Client: The target is a bacterial Apea-like HEPN domain-containing protein, or possibly one domain of it. Its sequence is: MTTPTELDLLAFSFFREFARCEYCLKAVGLLEGFPSKPQADWGTFAAQVIAVFDVPPNAETEGAIQYYLTHPPKKQVLLDGVLSWSTTLPNHQSQAELVLRLVCRVRNNLFHGGKFNGHWFEPQRSEELLHRGLVILQAVVSGHSKVREAYANRAD

My starting design is a 92-residue minibinder: SEEEIDRQVEELIEALKKAKTAEELEEVRKMAQKALNQLESEYQTLEMLDRLYDRLGELSAAARRAIISVLAQHFAGYMDDDDDDFFFFFFR

Predicted starting complex, target first:
């Protein structure tokens, strides 16, 4: 069983890797939104890495993808001012896009807290989502030549 | 510069180690947010993130979660403003 300390470190690792991948998408021109506030274009990226999802490079990646598909993270929402959970899936054009947007949802769920006294609600579930999210991020970065190069250089 | 980021990280780590009360941690959060706001690029922010990651093991759980919350809020600023008074780490 992962300790709260280990889970904190895993969450930070996931956050850091997600932020770095997101930066790399922007650096290679995968952008959307307004020019003054550009965001990473996960939809276009998903279309460019479909092969990673169709033919996963290893069993660990395949398992991570299947976990997200069979146990998708719920979306935190406010219903009449009360924190609630929605099972609605993100809009998607492919399985790759669905999975990647679910990984984004995991990152976004970390943003709904700001007090230092946070508690892990379901530690094993959290560990699965964070670890498998990292596996998926590493696989899609490795499976995209331009993003992989940007990630390796880190200066762009 | 790298030296400036290194200095800012060291200051943050030392403040986080010294903070014992919720009020002291809140002051360190403000200090961290100010440091992040002074960075010139997202690349510099990622460099600070890398350095903080290497030092997380030196911190108490409360201090780790405080710095994680500031970083999460800073990156969320690219998407929306948020009230974080009821923050906690969980998924369902």
């Amino acid at each position: 069983m992962t300790t709260p300390t280990e889970l904190d470190l895993l969450a930070f690792s996931f956050f850091r890797e997600f932020a770095r991948c997101e930066y790399c998408l922007k650096a290679v021109g995968l952008l959307e939104g307004f020019p003054s506030k550009p965001q990473a274009d996960w939809g276009t990226f998903a279309a460019q890495v479909i092969a990673v999802f169709d033919v996963p490079p290893n069993a660990e990646t395949e398992g991570a993808i299947q976990y997200y598909l069979t146990h998708p993270p719920k979306k935190q929402v406010l219903l009449d001012g009360v924190l609630s959970w929605s099972t609605t899936l993100p809009n998607h054009q492919s399985q790759a896009e669905l999975v990647l947007r679910l990984v984004c949802r995991v990152r976004n769920n970390l943003f709904h807290g700001g007090k230092f006294n946070g508690h892990w609600f379901e530690p094993q579930r959290s560990e699965e989502l964070l670890h498998r999210g990292l596996v998926i991020l590493q696989a899609v970065v490795s499976g995209h030549s331009k993003v992989r190069e940007a990630y390796a250089n880190r200066a762009d | 510069s790298e030296e400036e980021i290194d200095r800012q990280v060291e200051e943050l780590i030392e403040a986080l180690k010294k903070a014992k009360t919720a009020e002291e941690l809140e002051e360190v959060r403000k200090m961290a947010q100010k440091a992040l706001n002074q960075l010139e690029s997202e690349y510099q922010t990622l460099e600070m993130l890398d350095r903080l990651y290497d030092r997380l093991g030196e911190l108490s759980a409360a201090a780790r979660r405080a710095i994680i919350s500031v970083l999460a809020q800073h990156f969320a600023g690219y998407m929306d403003d948020d009230d974080d008074d009821f923050f906690f780490f969980f998924f369902r």

Where does it sit?

Consultant: Its third and fourth helices lie against a helical face of the target that includes F12, F15, R16, R20 and Y23, while its tail reaches neighboring loops and strands. All the structures and binding effects here come from computer prediction, not laboratory measurement. Each round's replacements are made in the incumbent, the best binder so far.

Client: The first round is I68F, in the binder's fourth helix, where isoleucine rests on target F12. Is it predicted to harm or help the complex?

Consultant: Help, greatly, and it becomes the incumbent. The pose shifts, and F68 touches target F12, F15 and L110. The larger ring probably fills more of this hydrophobic patch.

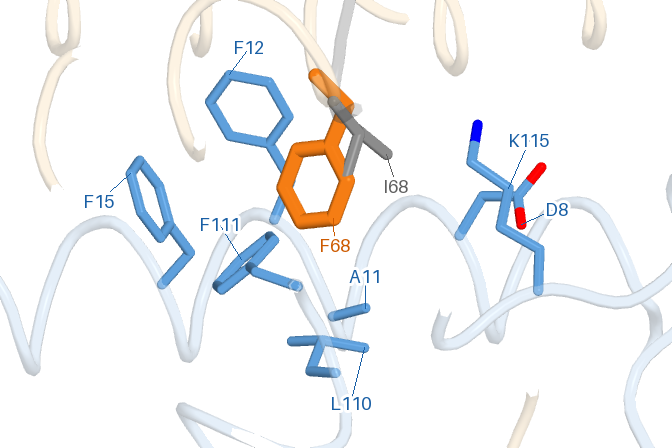
I68F near target F12, F15 and L110, with the old side chain gray, the new one orange and target residues blue. These views use one predicted model apiece and draw its polar contacts as dashes; only those that persist from model to model count as bonds in the text.

Client: Binder D84, in the tail, makes a salt bridge and a backbone hydrogen bond with target K75. Does D84L undermine what the incumbent does well?

Consultant: Yes, predicted binding weakens. The pose moves and leucine finds no lasting partner, plausibly because it has no charge to attract the lysine.

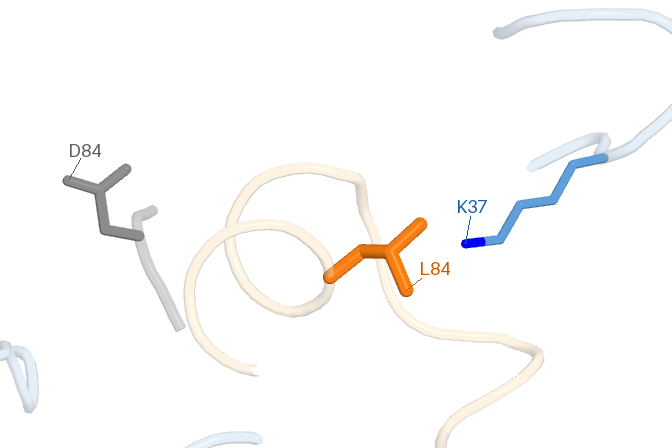
D84L near target K37, with the old binder laid onto the new pose.

Client: In the fourth helix, F68 touches target F12, F15 and L110, and L71 touches F12. Is binding impaired by F68L+L71E?

Consultant: Yes, severely in the prediction, which yields no reliable arrangement of the complex. Shrinking the ring and putting a charge beside a hydrophobic patch could each hurt, but this round cannot separate them.

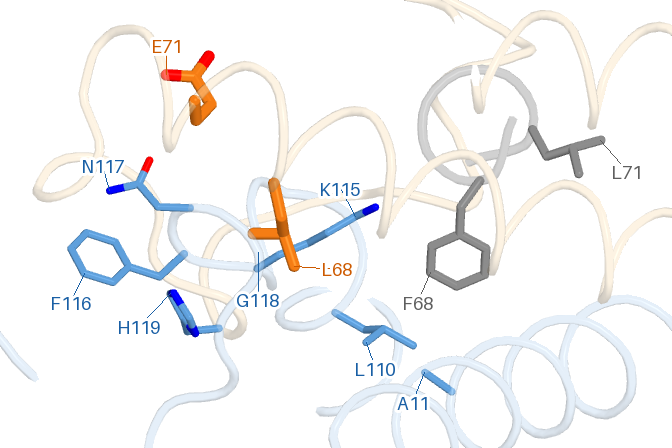
F68L+L71E near target A11, L110 and F116, with the variant laid onto the earlier pose.

Client: L46, in the third helix, nestles against target A19, R20 and Y23. Quick check on L46T: gain, loss or wash?

Consultant: A large predicted loss. Threonine keeps A19 and R20 but loses Y23, so it seems too short and polar to cover this surface.

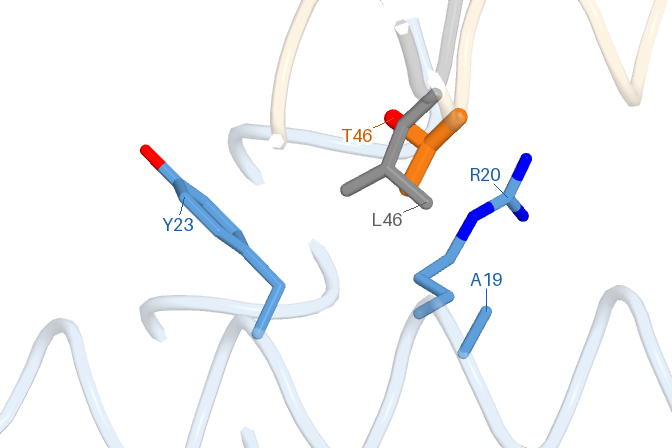
L46T with target A19, R20 and Y23.

Client: Back to D84 and its salt bridge with target K75. Would D84Y be expected to raise or lower binding?

Consultant: Lower it, most likely. Tyrosine makes no stable contact, and in the shifted pose binder D80 also leaves target Q39. As with leucine, the missing negative charge may be responsible.

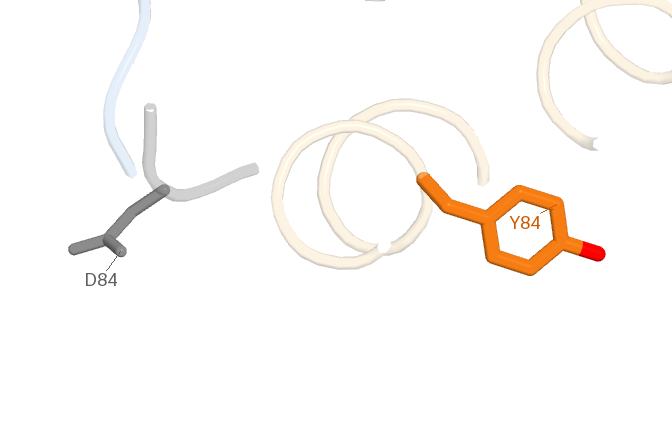
D84Y, with the old binder laid onto the new pose and no target residue close enough to draw.

Client: F75, in the binder's fourth helix, lies on target F15 and A19. I need something at least as good as the incumbent. Does F75W clear that bar?

Consultant: Yes, it roughly matches it in the prediction, so the incumbent stays. Tryptophan keeps both contacts, reaches target F111 and hydrogen-bonds to target E22. There seems to be room for a bigger ring, though no clear reward.

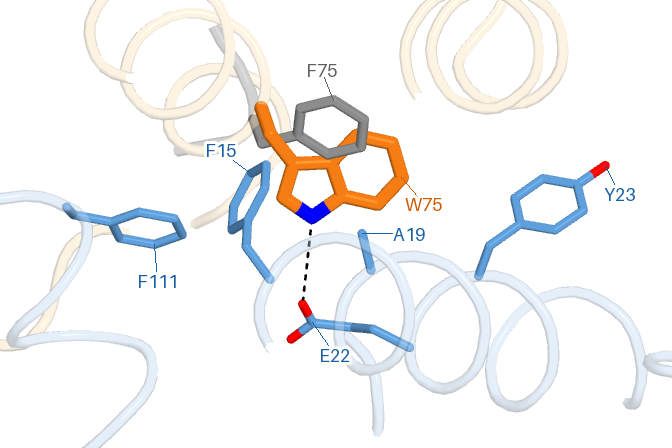
F75W with target F15, A19, E22 and F111.

Client: In the tail, D85 only grazes target N108 and H112, and F89 grazes target Q76 and L83. Is D85I+F89K harmful or helpful?

Consultant: Harmful, by the prediction. The pose changes and neither new residue settles on the target. Such faint original contacts explain little, and neither replacement can be singled out.

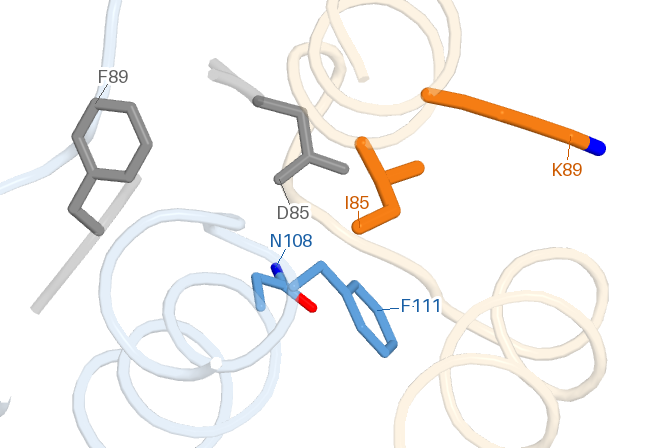
D85I+F89K near target N108 and F111, with the old binder laid onto the new pose.

Client: Tail residue D80 touches target Q39, with a backbone hydrogen bond, and sits near the like-charged target E32. Does D80R undermine the incumbent?

Consultant: No, it is predicted to keep pace, and the incumbent stays. Arginine keeps Q39, forms a salt bridge with E32 and adds a backbone hydrogen bond to target R107. However, it approaches the positive target R101, and the shifted pose costs binder R64 its bonds to target T5 and D8. Gains and losses may cancel.

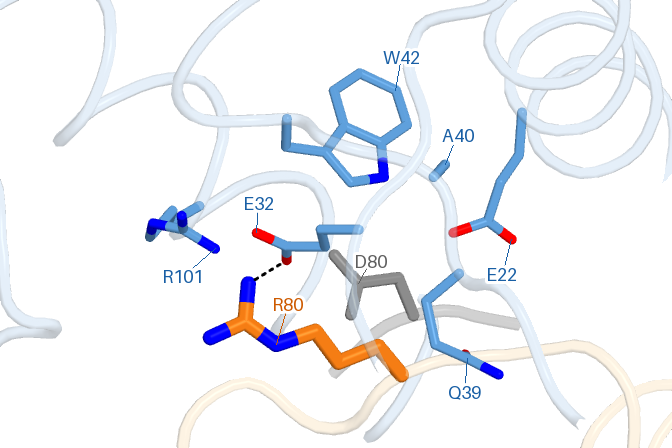
D80R with target E32, Q39 and R101.

Client: L71 leans on target F12 from the fourth helix. Is binding impaired by L71G?

Consultant: Yes, the predicted loss is large, with no trustworthy pose left. Glycine removes the hydrophobic side chain and tends to loosen helices. Together with the variant containing L71E, this suggests the position needs nonpolar bulk.

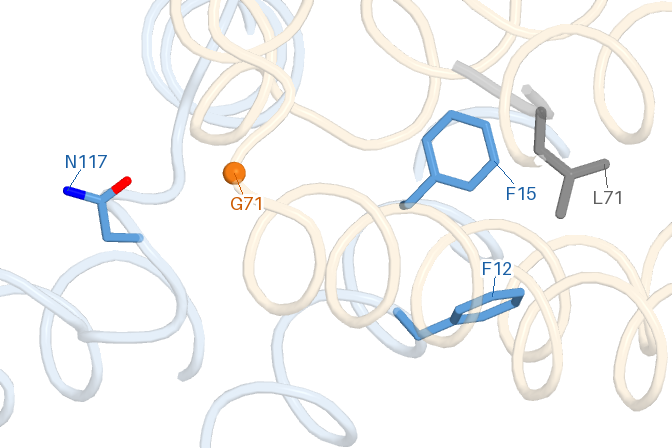
L71G near target F12, F15 and N117, with the variant laid onto the earlier pose.

Client: E42, in the third helix, touches target Y23 and forms a salt bridge with target K26. E42R: gain, loss or wash?

Consultant: A heavy predicted loss. Arginine still touches Y23 but puts a positive charge beside K26. Turning attraction into repulsion is the likely cause.

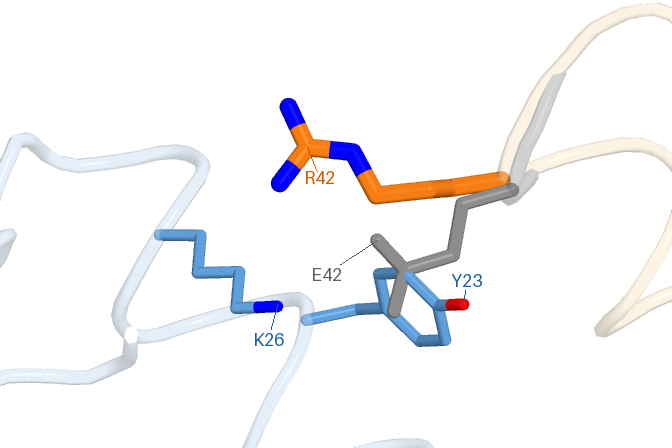
E42R with target Y23 and K26.

Client: Returning to L46, on target A19, R20 and Y23, would L46I be expected to raise or lower binding?

Consultant: Lower it, though less than threonine does. The pose shifts, and isoleucine holds R20 and Y23 but loses A19. Both substitutes branch close to the backbone, which suits helices less well, so leucine's shape probably matters along with its hydrophobicity.

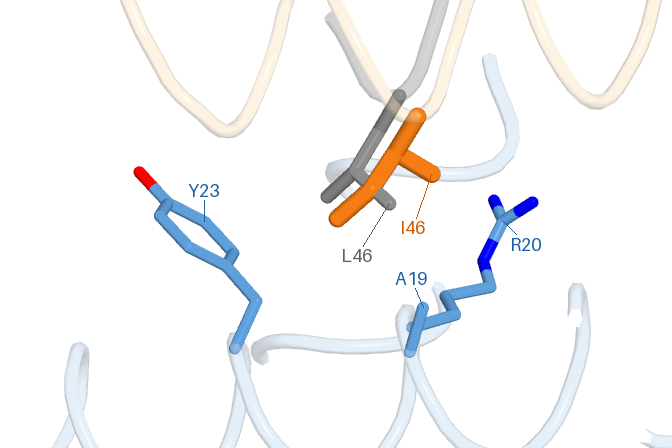
L46I with target A19, R20 and Y23.

Client: Y43, in the third helix, touches target Y23 and R154 through D156, hydrogen-bonding to R154's backbone. R65, in the fourth, has a salt bridge with target D8. Does Y43P+R65Y at least match the incumbent?

Consultant: Yes, it is predicted to surpass it, and becomes the new incumbent, retaining I68F. P43 touches only Y23, while Y65 trades the salt bridge for packing against target F116. In the shifted pose, binder F68 gains target D8 and leaves F15 and L110. The new aromatic pairing may help, but neither replacement is tried alone, so the credit stays with the pair.

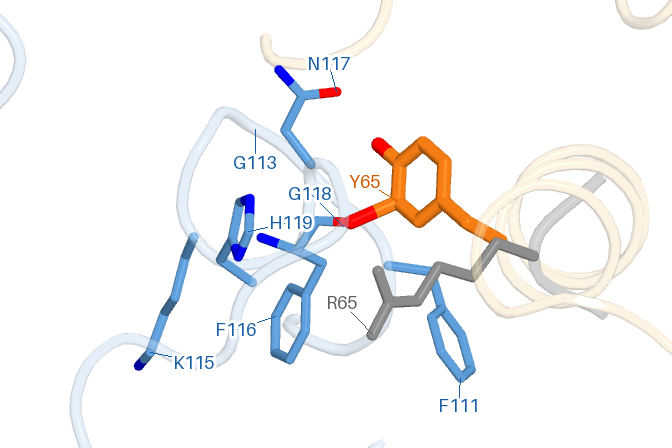
R65Y near target F111, K115 and F116.

Client: In this incumbent, D84 simply rests against target K75. Is D84L harmful or helpful now?

Consultant: Harmful again, in the prediction. Leucine has no steady partner and the pose moves. Binder D83 pairs with K75 instead, which hints that the lysine favors an acidic neighbor, but that doesn't make up the loss.

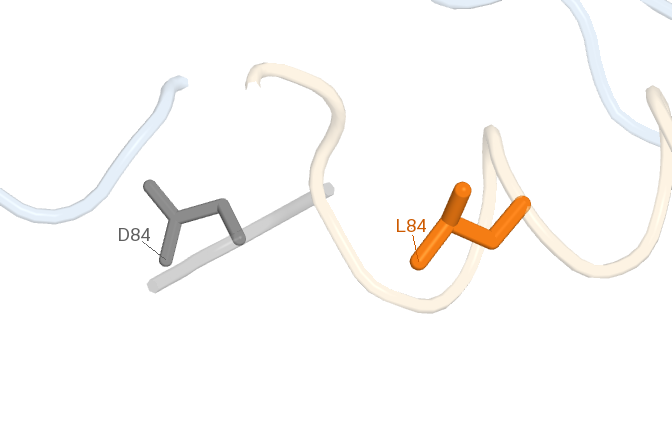
D84L, with the old binder laid onto the new pose and no target residue within drawing range.

Client: E27, in the binder's second helix, has no regular target contact, while A72, in the fourth, touches target F111. Does E27A+A72Y undermine the incumbent?

Consultant: No, predicted binding holds level, and the pair isn't carried forward. A27 stays out of contact. With the pose shifted, Y72 keeps F111 and hydrogen-bonds to the backbone of target N108. A large side chain apparently fits here, at least alongside E27A.

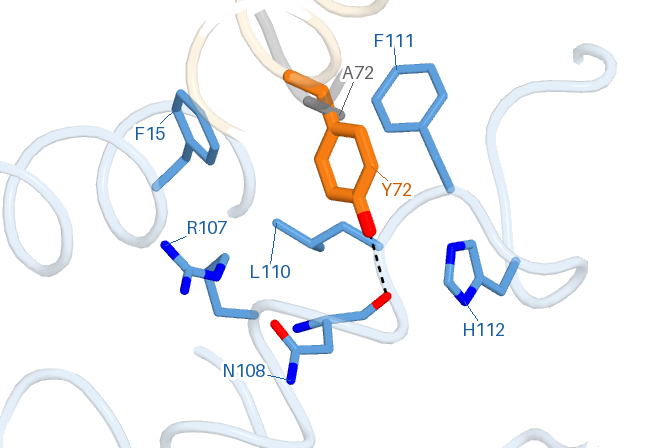
A72Y with target N108, L110 and F111.

Client: M79, in the tail, touches target N108 and has a backbone hydrogen bond to target Q39. Is binding impaired by M79S?

Consultant: No, it is predicted to be preserved, and the incumbent stands. The pose moves and serine merely brushes Q39, so methionine's contacts look dispensable.

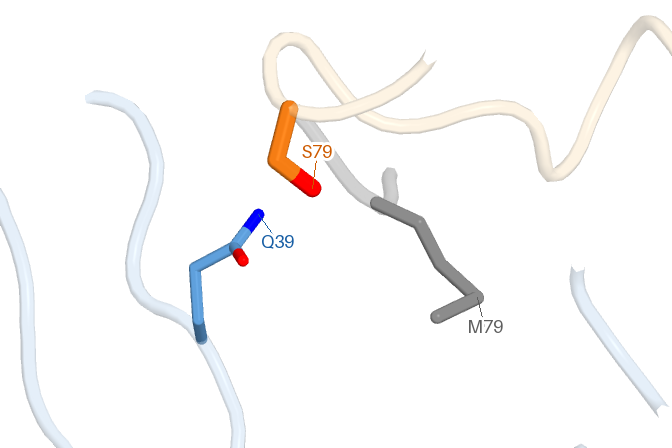
M79S near target Q39, with the old binder laid onto the new pose.

Client: L56, in the third helix, sits on target L9 and F12. Is L56F a gain, a loss or a wash?

Consultant: A predicted wash, so leucine stays. Phenylalanine keeps both contacts and adds target D8, while the shifted pose separates binder Y65 from target F116. Either hydrophobic side chain seems to serve.

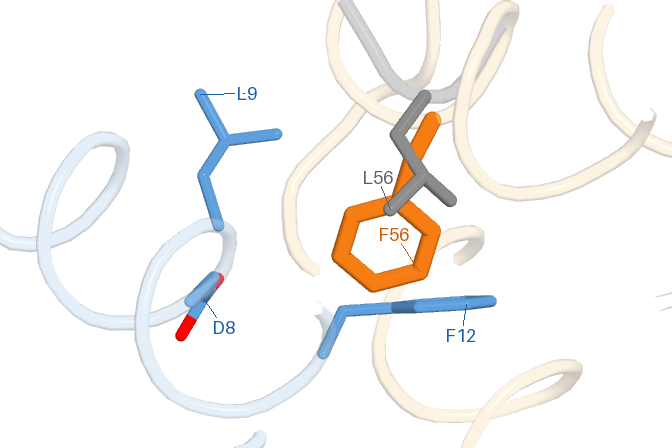
L56F with target D8, L9 and F12.

Client: D84 still rests against target K75. Would D84W be expected to raise or lower binding?

Consultant: Lower it, most likely. Tryptophan finds no lasting contact, although binder F86 and F89 pick up new ones as the pose shifts. Leucine, tyrosine and tryptophan all fall short here, suggesting that hydrophobic bulk cannot stand in for the small acid.

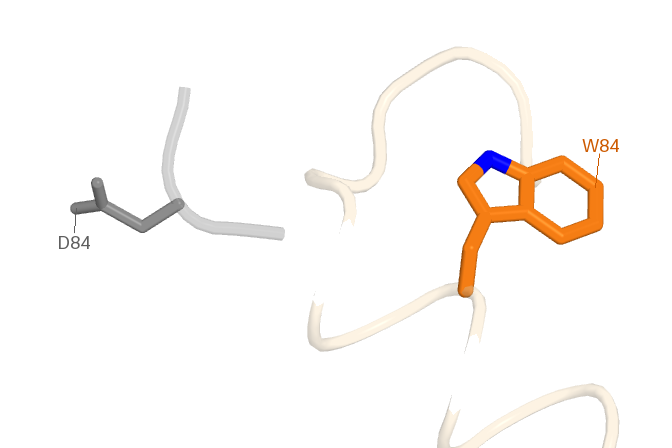
D84W, with the old binder laid onto the new pose and no target residue near enough to show.

Client: Y53, in the third helix, covers target F12, S13 and R16. Is the Y53M variant at least as good as the incumbent?

Consultant: No, it is predicted to fall far short. Methionine keeps F12 and R16 but loses S13. A flexible chain probably cannot replace a broad, rigid ring lying between an aromatic residue and an arginine.

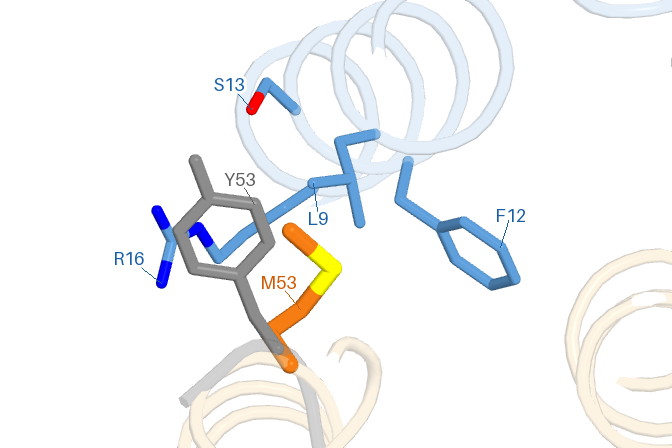
Y53M with target F12, S13 and R16.

Client: Which design comes out best overall?

Consultant: The one carrying Y43P+R65Y+I68F. Its interface is confidently modelled, and it is predicted to bind far better than the start. Its sequence is: SEEEIDRQVEELIEALKKAKTAEELEEVRKMAQKALNQLESEPQTLEMLDRLYDRLGELSAAARYAIFSVLAQHFAGYMDDDDDDFFFFFFR

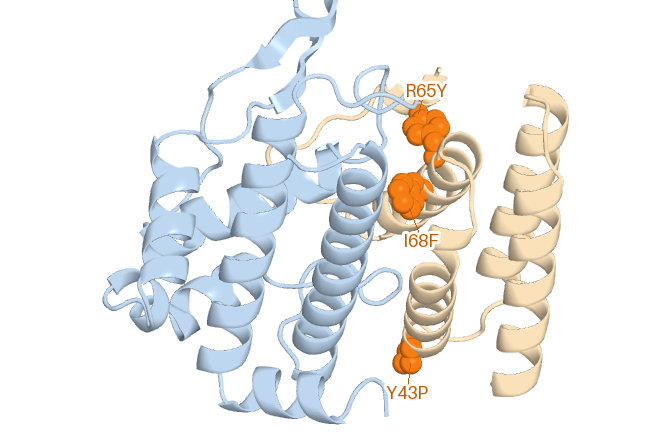
The final complex, with the target pale blue, the binder pale orange and side chains that differ from the start as orange spheres.

Client: So what does this target want from a binder?

Consultant: The predictions favor hydrophobic cover around target F12 and F15, supplied by the binder's third and fourth helices. That means aromatic rings at binder positions 53 and 68 and a nonpolar side chain such as leucine at 71. Further along, leucine at 46 spans target A19, R20 and Y23 better than either substitute. P43 and Y65 are favored as a pair.

Around that core, the predictions favor acids facing the target's lysines: binder E42 by target K26, and binder D84 by target K75. Binder D50 also forms salt bridges with target R16 and R20, and binder R64 with target D8, though neither position is varied. Binder positions 56, 72, 75, 79 and 80 tolerate the replacements tried, without a clear gain even when contacts are added.

The changes to avoid, going by the predictions, are a positive charge at 42, threonine or isoleucine at 46, loss of the ring at 53, glycine at 71 and bulky hydrophobic residues at 84, along with the pairs F68L+L71E and D85I+F89K.